Researcher: This site mixes greasy patches with charged side chains, so a binder has to cover the first without burying the second unpaired. The target is a bacterial HotDog ACOT-type domain-containing protein, and the binder is a nanobody.

Target sequence: MEKVTSNICKTKDIGTYGNLFGGVMLAWVDEAAGIYAMKKTGEKHMVTLRFGEVLFRKPVKVGDIVEFYCGNGKVGNSSFSFDIKAVVDGIDVFSTDCTLVALDSEGRPKTIDQK

Starting nanobody: EVQLQESGGGLVQAGGSLRLSCAASGSSISFAILGWYRQAPGKQREVVAVILTVGITFYVDSVKGRFTISRDNAKNTVYLQMNSLKPEDTAVYYCNVRIFRRGVREEWGKGTLVTVSS

Co-folded model of the target and the binder:
């Protein structure tokens, strides 16, 4: 798996329970997924179609540096599917798999011409 | 460079409604993750709602069922519909955009004040 992005959990990112808000975590996941998919396919416009099973494995606290890893990519016709995880201090704190879709300039699915 | 301008804040009685708008310029929000944050007097800024590129939304518990985040990519604008407002919703509301077309760029609006009177 390859490191794609990292983010620092800040006080603005905390939910009701004093842990990183799940919506912020998934925003960071969606960001890393988009970057990874564009990098691996060469497509300029990749948007998330779906997430698989989402596992919040451990809480994330203010000051934690959250590192995002992606791998095991598989190209479909207009789609790209892969695994993603988040790591804090070498420990897996989040994992899912996802599928992104390549879009043309009009927002319609397009064939991925893998290089 | 992305620039953000919020509007729609104001004074409203408890139980009332407001719709906040945040117009983006300089880049398209079609491939952006968008959020609304708020800062009450004497408090730290906190997340309120997030909308992903595919339109999936998340809300903090205190606003679930009352607030709705939405996006209009054609108008390059993000909205926060706030219903059943309570005095504890009084805050400056900020829009946030994260765009990942050429690396990650995060930008904040200047904020719009919402005051909810009892």
């Amino acid at each position: 798996m390859e490191k794609v992005t990292s983010n620092i959990c800040k006080t603005k990112d905390i939910g009701t329970y004093g842990n990183l808000f799940g919506g912020v975590m998934l925003a960071w996941v969606d960001e890393a997924a988009g970057i990874y998919a564009m990098k691996k396919t060469g497509e300029k416009h990749m948007v998330t179609l779906r997430f698989g099973e989402v596992l919040f494995r451990k809480p994330v606290k203010v000051g934690d540096i959250v590192e995002f890893y992606c791998g095991n990519g598989k190209v479909g016709n207009s789609s790209f599917s892969f695994d993603i995880k988040a790591v804090v201090d070498g420990i897996d704190v989040f994992s899912t798999d996802c599928t992104l879709v390549a879009l043309d300039s009009e927002g319609r699915p397009k064939t991925i011409d893998q290089k | 460079e992305v620039q953000l301008q919020e509007s729609g804040g104001g004074l409203v009685q408890a139980g009332g409604s407001l719709r906040l708008s945040c117009a983006a310029s300089g880049s398209s929000i079609s491939f952006a993750i968008l959020g609304w944050y708020r800062q009450a007097p004497g408090k730290q800024r906190e997340v309120v709602a997030v909308i992903l590129t595919v339109g999936i939304t998340f809300y903090v518990d205190s606003v679930k069922g009352r607030f709705t985040i939405s996006r209009d990519n054609a108008k390059n604008t993000v909205y926060l519909q706030m219903n059943s407002l309570k005095p504890e919703d009084t805050a400056v509301y900020y829009c946030n955009v994260r765009i990942f077309r050429r690396g990650v760029r995060e930008e904040w609006g200047k904020g719009t004040l919402v005051t909810v009177s009892s």

How do they fit together?

Modeller: The structures and outcomes here are all computed, not measured. Numbering runs sequentially along each chain, with no antibody scheme. The binder's CDRs lie across a target helix bearing Leu26, Ala27, Asp30 and Glu31, and reach the neighbouring strands. Its framework meets the target's Lys12, Phe21 and Val24.

Researcher: Do L52Y and R98K together leave the predicted affinity intact?

Modeller: No, predicted affinity drops. In the starting design, CDR2's Leu52 rests on the target's Leu26, Ala27 and Asp30, while CDR3's Arg98 forms a salt bridge with Glu31 and a hydrogen bond with Asn7. The variant has no reliable pose. Tyrosine may be too bulky, or lysine a poor substitute for arginine, but the pair can't be separated.

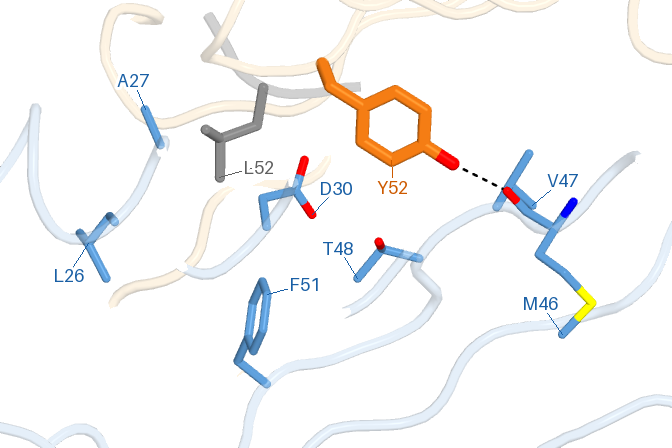
L52Y near the target's Leu26, Ala27 and Asp30, with the old side chain gray, the new one orange and target residues blue. Dashes in these pictures mark polar contacts in a single prediction; the text follows the consensus of the predictions, so the two can differ.

Researcher: If the starting design acquires R101Y and E106Y, which way would binding move?

Modeller: Downward, most likely. Both are in CDR3, where Arg101 has no lasting contact and Glu106 only grazes the target's Lys12. The variant can't be placed with confidence, and such sparse contacts don't explain why.

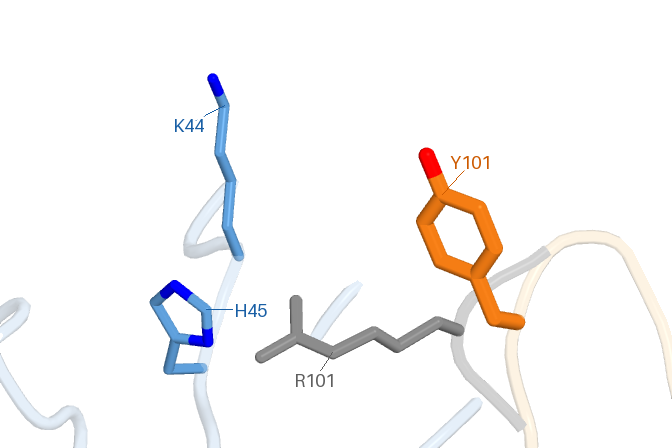
R101Y, overlaid on the earlier pose, with the target's Lys44 and His45.

Researcher: What does R98T do to binding?

Modeller: It is predicted to weaken it. No dependable pose remains once Arg98 stops pairing with the target's Glu31 and Asn7. Threonine is short and neutral, so it presumably can't reach or balance that carboxylate.

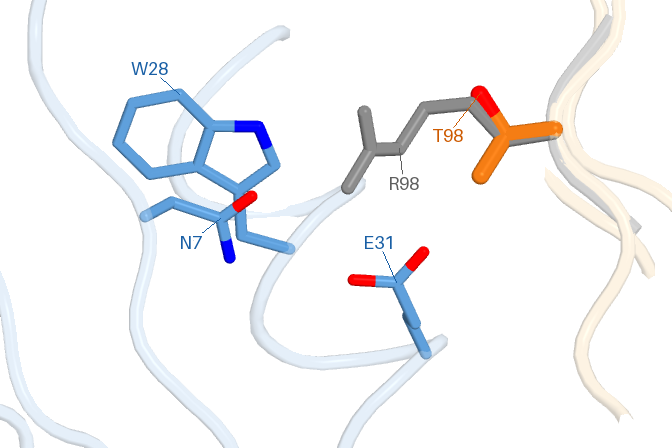
R98T, overlaid on the earlier pose, with the target's Asn7, Trp28 and Glu31.

Researcher: Could V104K give the binder a tighter hold?

Modeller: Yes, a much tighter predicted hold. Val104 in CDR3 lay against the target's Glu31, whereas lysine hydrogen-bonds to Asn7 and the backbone of Ser6. A long, positive side chain seems to suit this polar corner better than a small greasy one. This becomes the working design.

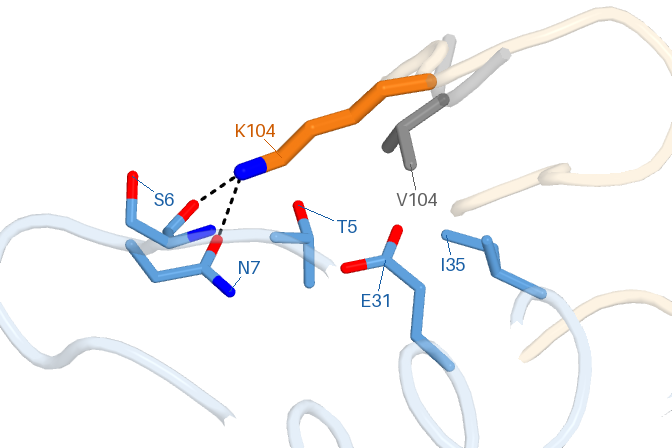
V104K with the target's Ser6, Asn7 and Glu31.

Researcher: Might the R98L variant be expected to bind more poorly?

Modeller: Yes, far poorer binding is expected. The binder's Arg98 again gives up its links to the target's Glu31 and Asn7, and the pose becomes uncertain. Leucine is larger than threonine but has no charge or side-chain donor, so bulk alone apparently won't do.

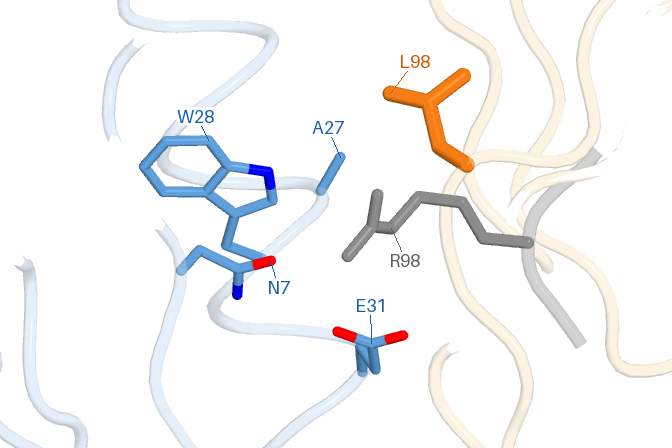
R98L, overlaid on the earlier pose, with the target's Asn7, Trp28 and Glu31.

Researcher: Is binding lost with F100Y?

Modeller: No, the prediction is a gain, and the edit is carried forward. Phe100 in CDR3 touched the target's Glu31, Gly34, Ile35 and Met38, while tyrosine keeps only Ile35. Elsewhere, the binder's Leu52 reaches Phe51 and its Val54 reaches Leu49. Its Lys104 lets go of Ser6 and Asn7, and its Arg105 picks up the Ser6 backbone. The benefit may come from this resettling, since the new hydroxyl shows no partner.

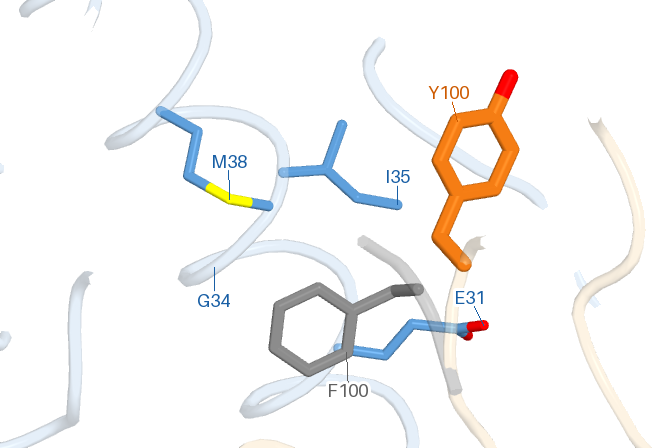
F100Y with the target's Glu31, Gly34, Ile35 and Met38.

Researcher: Does F58W leave the predicted affinity intact?

Modeller: No, predicted affinity falls sharply. Phe58 in CDR2 covers the target's Phe21, Gly23 and Leu26, and tryptophan yields no trustworthy pose. Glycine lets a flat ring come close to the helix, and the larger indole may not fit that space.

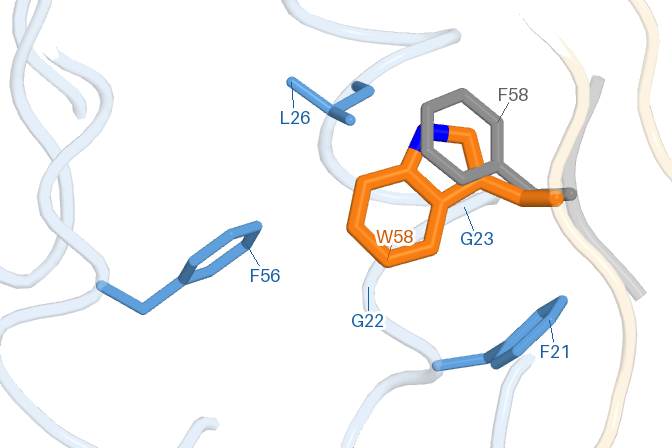
F58W with the target's Phe21, Gly23 and Leu26.

Researcher: Suppose the working design acquires R98K and R105K. Where would binding go?

Modeller: Steeply downward, most likely. Each of these CDR3 arginines pairs with the target's Glu31 and hydrogen-bonds to Asn7, and Arg105 also holds the Ser6 backbone. With lysines, the binder finds no clear placement. Charge is conserved, so the guanidinium's reach and spread of donors may matter, though neither edit can be blamed individually.

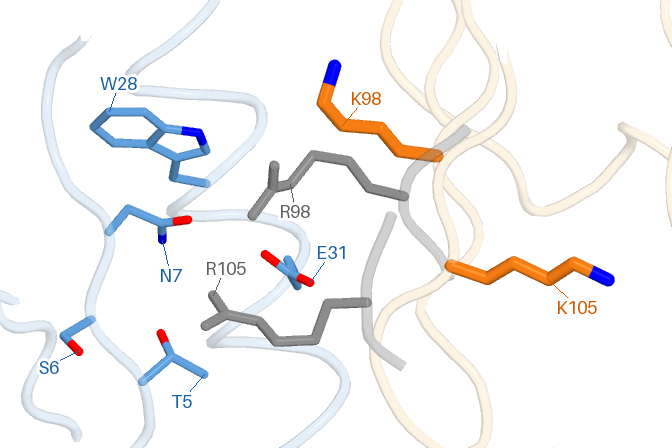
R98K and R105K with the target's Ser6, Asn7 and Glu31.

Researcher: What does L52K do to binding?

Modeller: It greatly weakens predicted binding. The binder's Leu52 sits among the target's Leu26, Ala27, Asp30 and Phe51, and lysine leaves the pose unresolved. Despite the nearby aspartate, this spot is mostly nonpolar, and burying a charge there is probably costly.

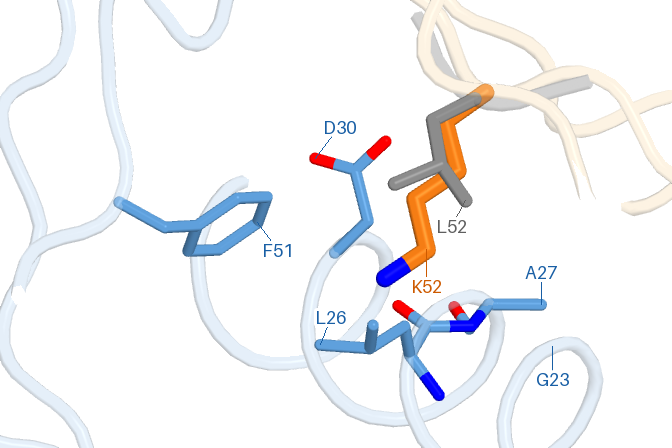
L52K, overlaid on the earlier pose, with the target's Leu26, Ala27, Asp30 and Phe51.

Researcher: Could I33V with R98K tighten the hold?

Modeller: No, the modelled hold is much looser. Ile33 in CDR1 lies on the target's Ala27, Asp30 and Glu31, and the binder's Arg98 engages Glu31 and Asn7. No convincing pose survives. Valine may leave a gap. Every design with R98K has fared worse, but each had a second edit, so lysine's share is unknown.

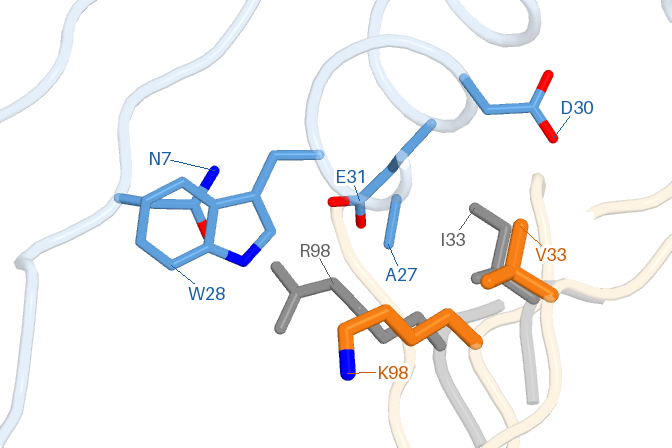
I33V and R98K with the target's Asn7, Ala27, Asp30 and Glu31.

Researcher: Might the V54L variant be expected to bind more poorly?

Modeller: No, it should bind better, and it becomes the working design. Val54 in CDR2 touched the target's Thr48 and Leu49. Leucine keeps Thr48 and trades Leu49 for Phe51, which the binder's Leu52 releases. The longer hydrophobic side chain plausibly covers this strand better.

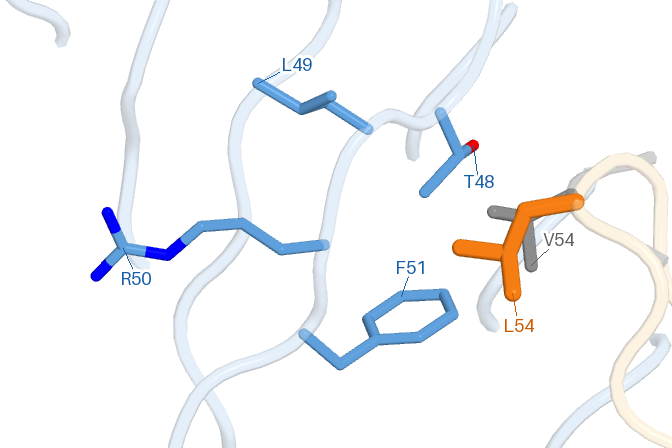
V54L with the target's Thr48, Leu49 and Phe51.

Researcher: Is binding lost with T53I?

Modeller: Yes, predicted binding declines heavily. Thr53 in CDR2 hydrogen-bonds to the target's Asp30 and Thr48, and its backbone also bonds to Asp30. Isoleucine loses all of that and merely leans on the target's Val47, while the binder's Leu54 slips from Phe51 to Leu49. Asp30 appears to need a polar partner here.

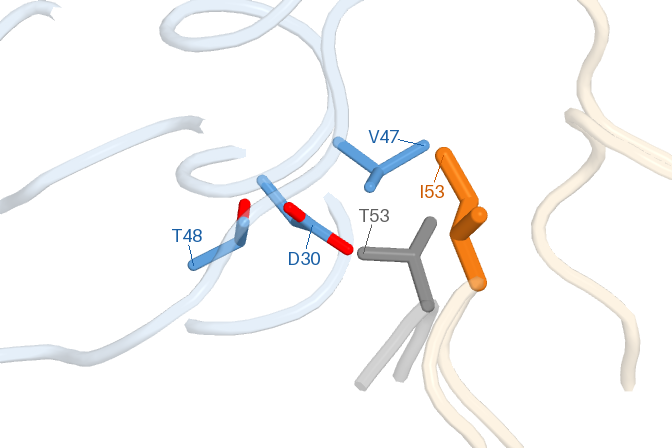
T53I with the target's Asp30, Val47 and Thr48.

Researcher: Does I33N leave the predicted affinity intact?

Modeller: No, predicted affinity drops. Like isoleucine, the asparagine touches the target's Ala27 and Asp30. It loses Glu31 but adds hydrogen bonds to Asp30 and the Ala27 backbone. Meanwhile the binder's Leu52 comes off Asp30, and Thr53 loses its backbone bond and packing there. The new bonds seem to come at the expense of CDR2's fit.

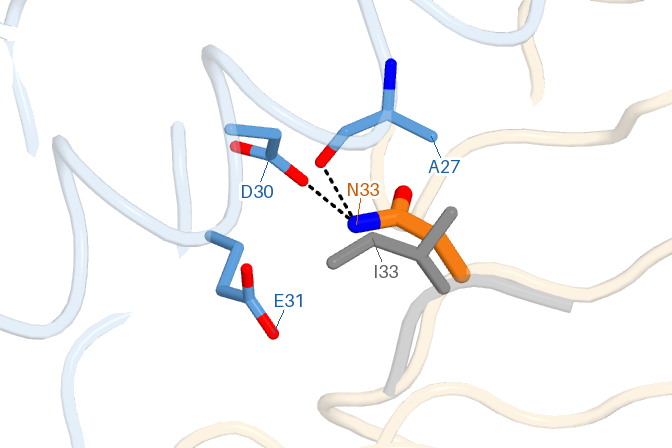
I33N with the target's Ala27, Asp30 and Glu31.

Researcher: If the working design takes on F58Y and R101W, which way would binding move?

Modeller: Downward, most likely. The binder's Tyr58 keeps phenylalanine's contacts with the target's Phe21, Gly23 and Leu26. Its Arg101 only brushed Lys44, whereas tryptophan settles on Met38, and its Phe31 gains Leu103. These contacts don't account for the decline, and either edit could be responsible.

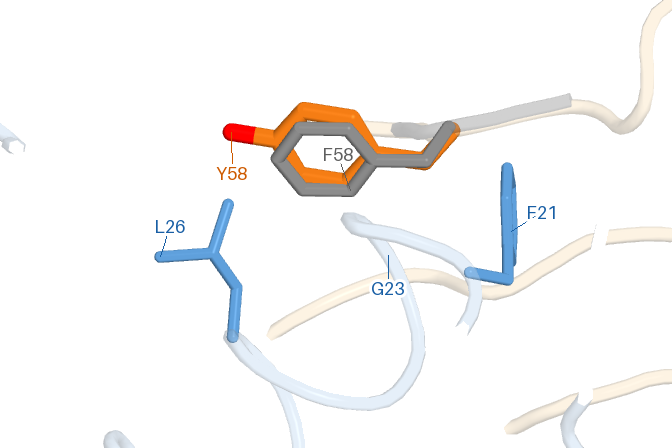
F58Y with the target's Phe21, Gly23 and Leu26.

Researcher: What does L54P do to binding?

Modeller: It weakens predicted binding considerably. The binder's Leu54 spans the target's Thr48 and Phe51, but proline keeps only Thr48. It probably lacks the reach, and its ring may also constrain CDR2's backbone.

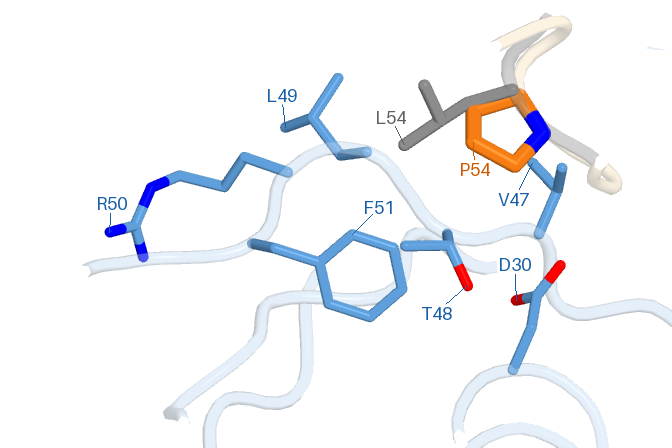
L54P with the target's Thr48 and Phe51.

Researcher: Could F31G with R105Y give a tighter hold?

Modeller: No, a far looser one is predicted. Phe31 in CDR1 lay on the target's His45 and Val47. The binder's Arg105 touched Thr5, bonded to Ser6 and Asn7, and paired with Glu31. Neither replacement keeps a stable contact. The binder's Lys104 returns to Asn7 and touches Glu31, apparently without compensating. Either loss could drive the result.

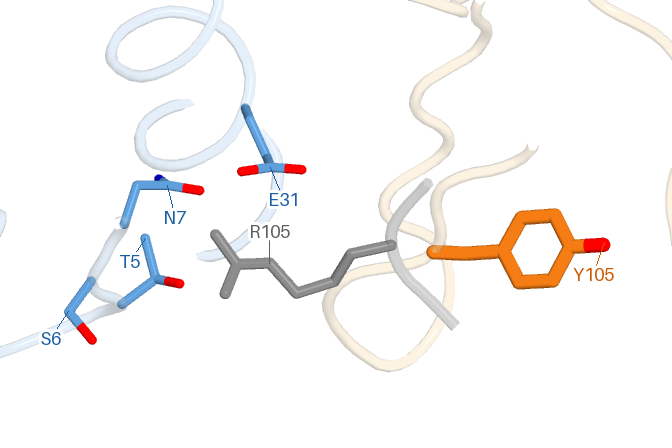
R105Y with the target's Thr5, Ser6, Asn7 and Glu31.

Researcher: Might a variant with L52W and T53R be expected to bind more poorly?

Modeller: Yes, much poorer binding is expected. The binder's Leu52 fits against the target's Leu26, Ala27 and Asp30, with Thr53 bonded to Asp30 and Thr48. The variant has no credible pose. Two large neighbours may crowd the helix, but this doesn't show how either would fare alone.

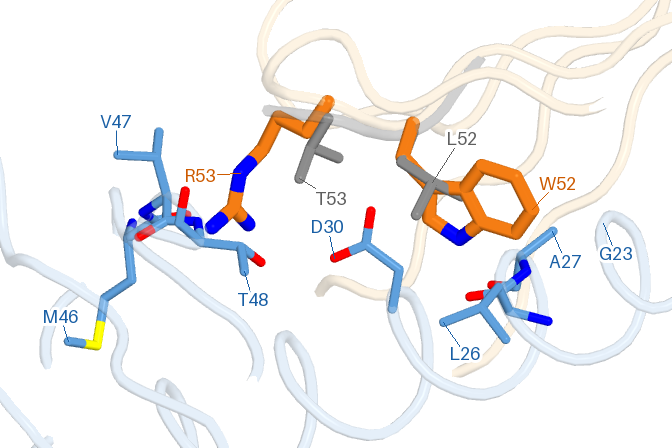
L52W and T53R, overlaid on the earlier pose, with the target's Leu26, Ala27, Asp30 and Thr48.

Researcher: Is binding lost with T53K and I56L?

Modeller: No, it's predicted to improve, and both edits are kept. The binder's Lys53 gives up threonine's bond to the target's Thr48 but keeps its own backbone bond to Asp30. It also gains a salt bridge with Asp30 and a bond to that residue's backbone, while the binder's Leu54 adds Arg50. Position 56 in CDR2 makes no lasting contact before or after. The charge pairing is a plausible cause, though neither edit appears alone.

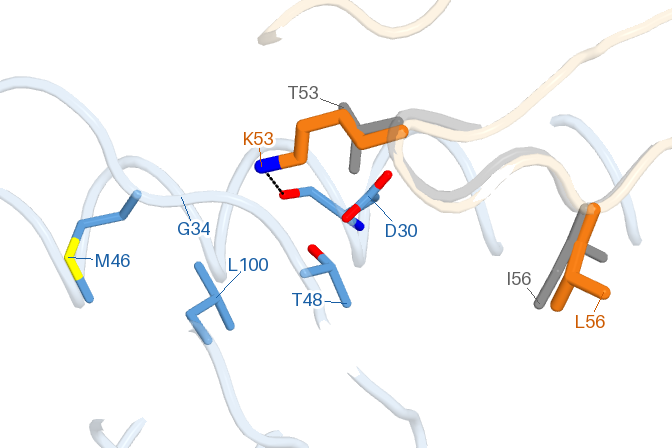
T53K and I56L with the target's Asp30, Met46 and Thr48.

Researcher: Does L54N leave the predicted affinity intact?

Modeller: No, predicted affinity drops a long way. The binder's Leu54 lay across the target's Thr48, Arg50 and Phe51. Asparagine offers only a hydrogen bond to the Thr48 backbone, and the binder's Lys53 loses its salt bridge with Asp30. Leucine's packing may help hold that neighbour in place.

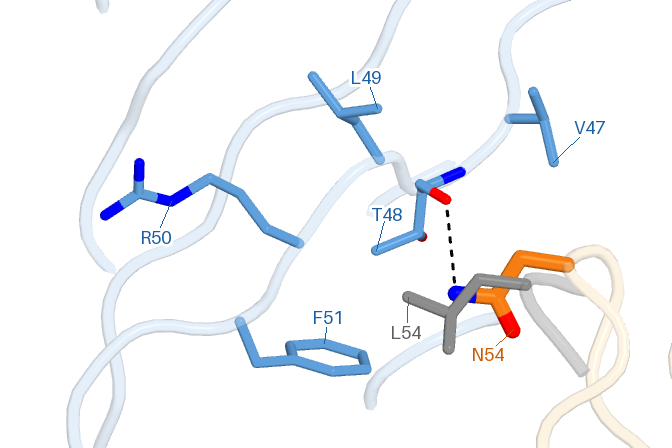
L54N with the target's Thr48, Arg50 and Phe51.

Researcher: Which design is best overall?

Modeller: The one carrying T53K, V54L, I56L, F100Y and V104K. It is predicted to bind far better than the start, with a confidently modelled interface.

Its sequence: EVQLQESGGGLVQAGGSLRLSCAASGSSISFAILGWYRQAPGKQREVVAVILKLGLTFYVDSVKGRFTISRDNAKNTVYLQMNSLKPEDTAVYYCNVRIYRRGKREEWGKGTLVTVSS

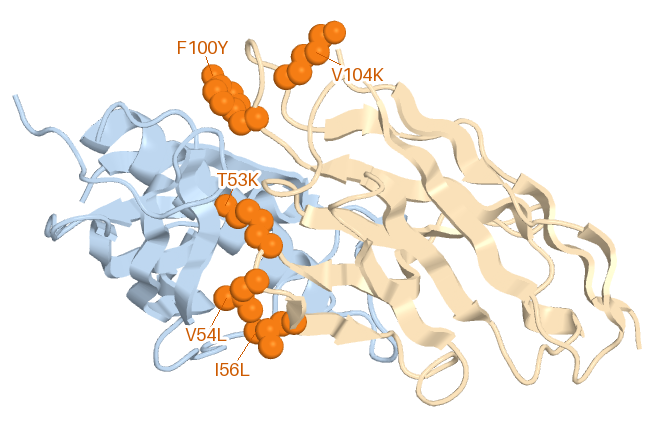
The whole final complex, with the target pale blue, the binder pale orange and side chains that differ from the start as orange spheres.

Researcher: So what does this target want from a binder?

Modeller: The predictions favor positive partners for the acids on its helix: the binder's Arg98 and Arg105 at Glu31, and Lys53 at Asp30, although that lysine arrived with Leu56. Arg105 also ties down the target's Ser6 and Asn7. In CDR3 they further favor Tyr100 against Ile35, and Lys104, although its early contacts don't persist.

Around those charges, they favor well-fitted hydrophobic side chains: Ile33 and Leu52 on the helix, Leu54 across Thr48, Arg50 and Phe51, and Phe58 over Phe21, Gly23 and Leu26. The binder's Phe31 covers the target's His45 and Val47, and its framework holds Lys12 and Phe21.

They argue against a neutral residue at binder position 98, lysine at 52, isoleucine at 53, tryptophan at 58 and proline at 54. They also disfavor trading hydrophobic packing at 33 or 54 for asparagine's hydrogen bonds.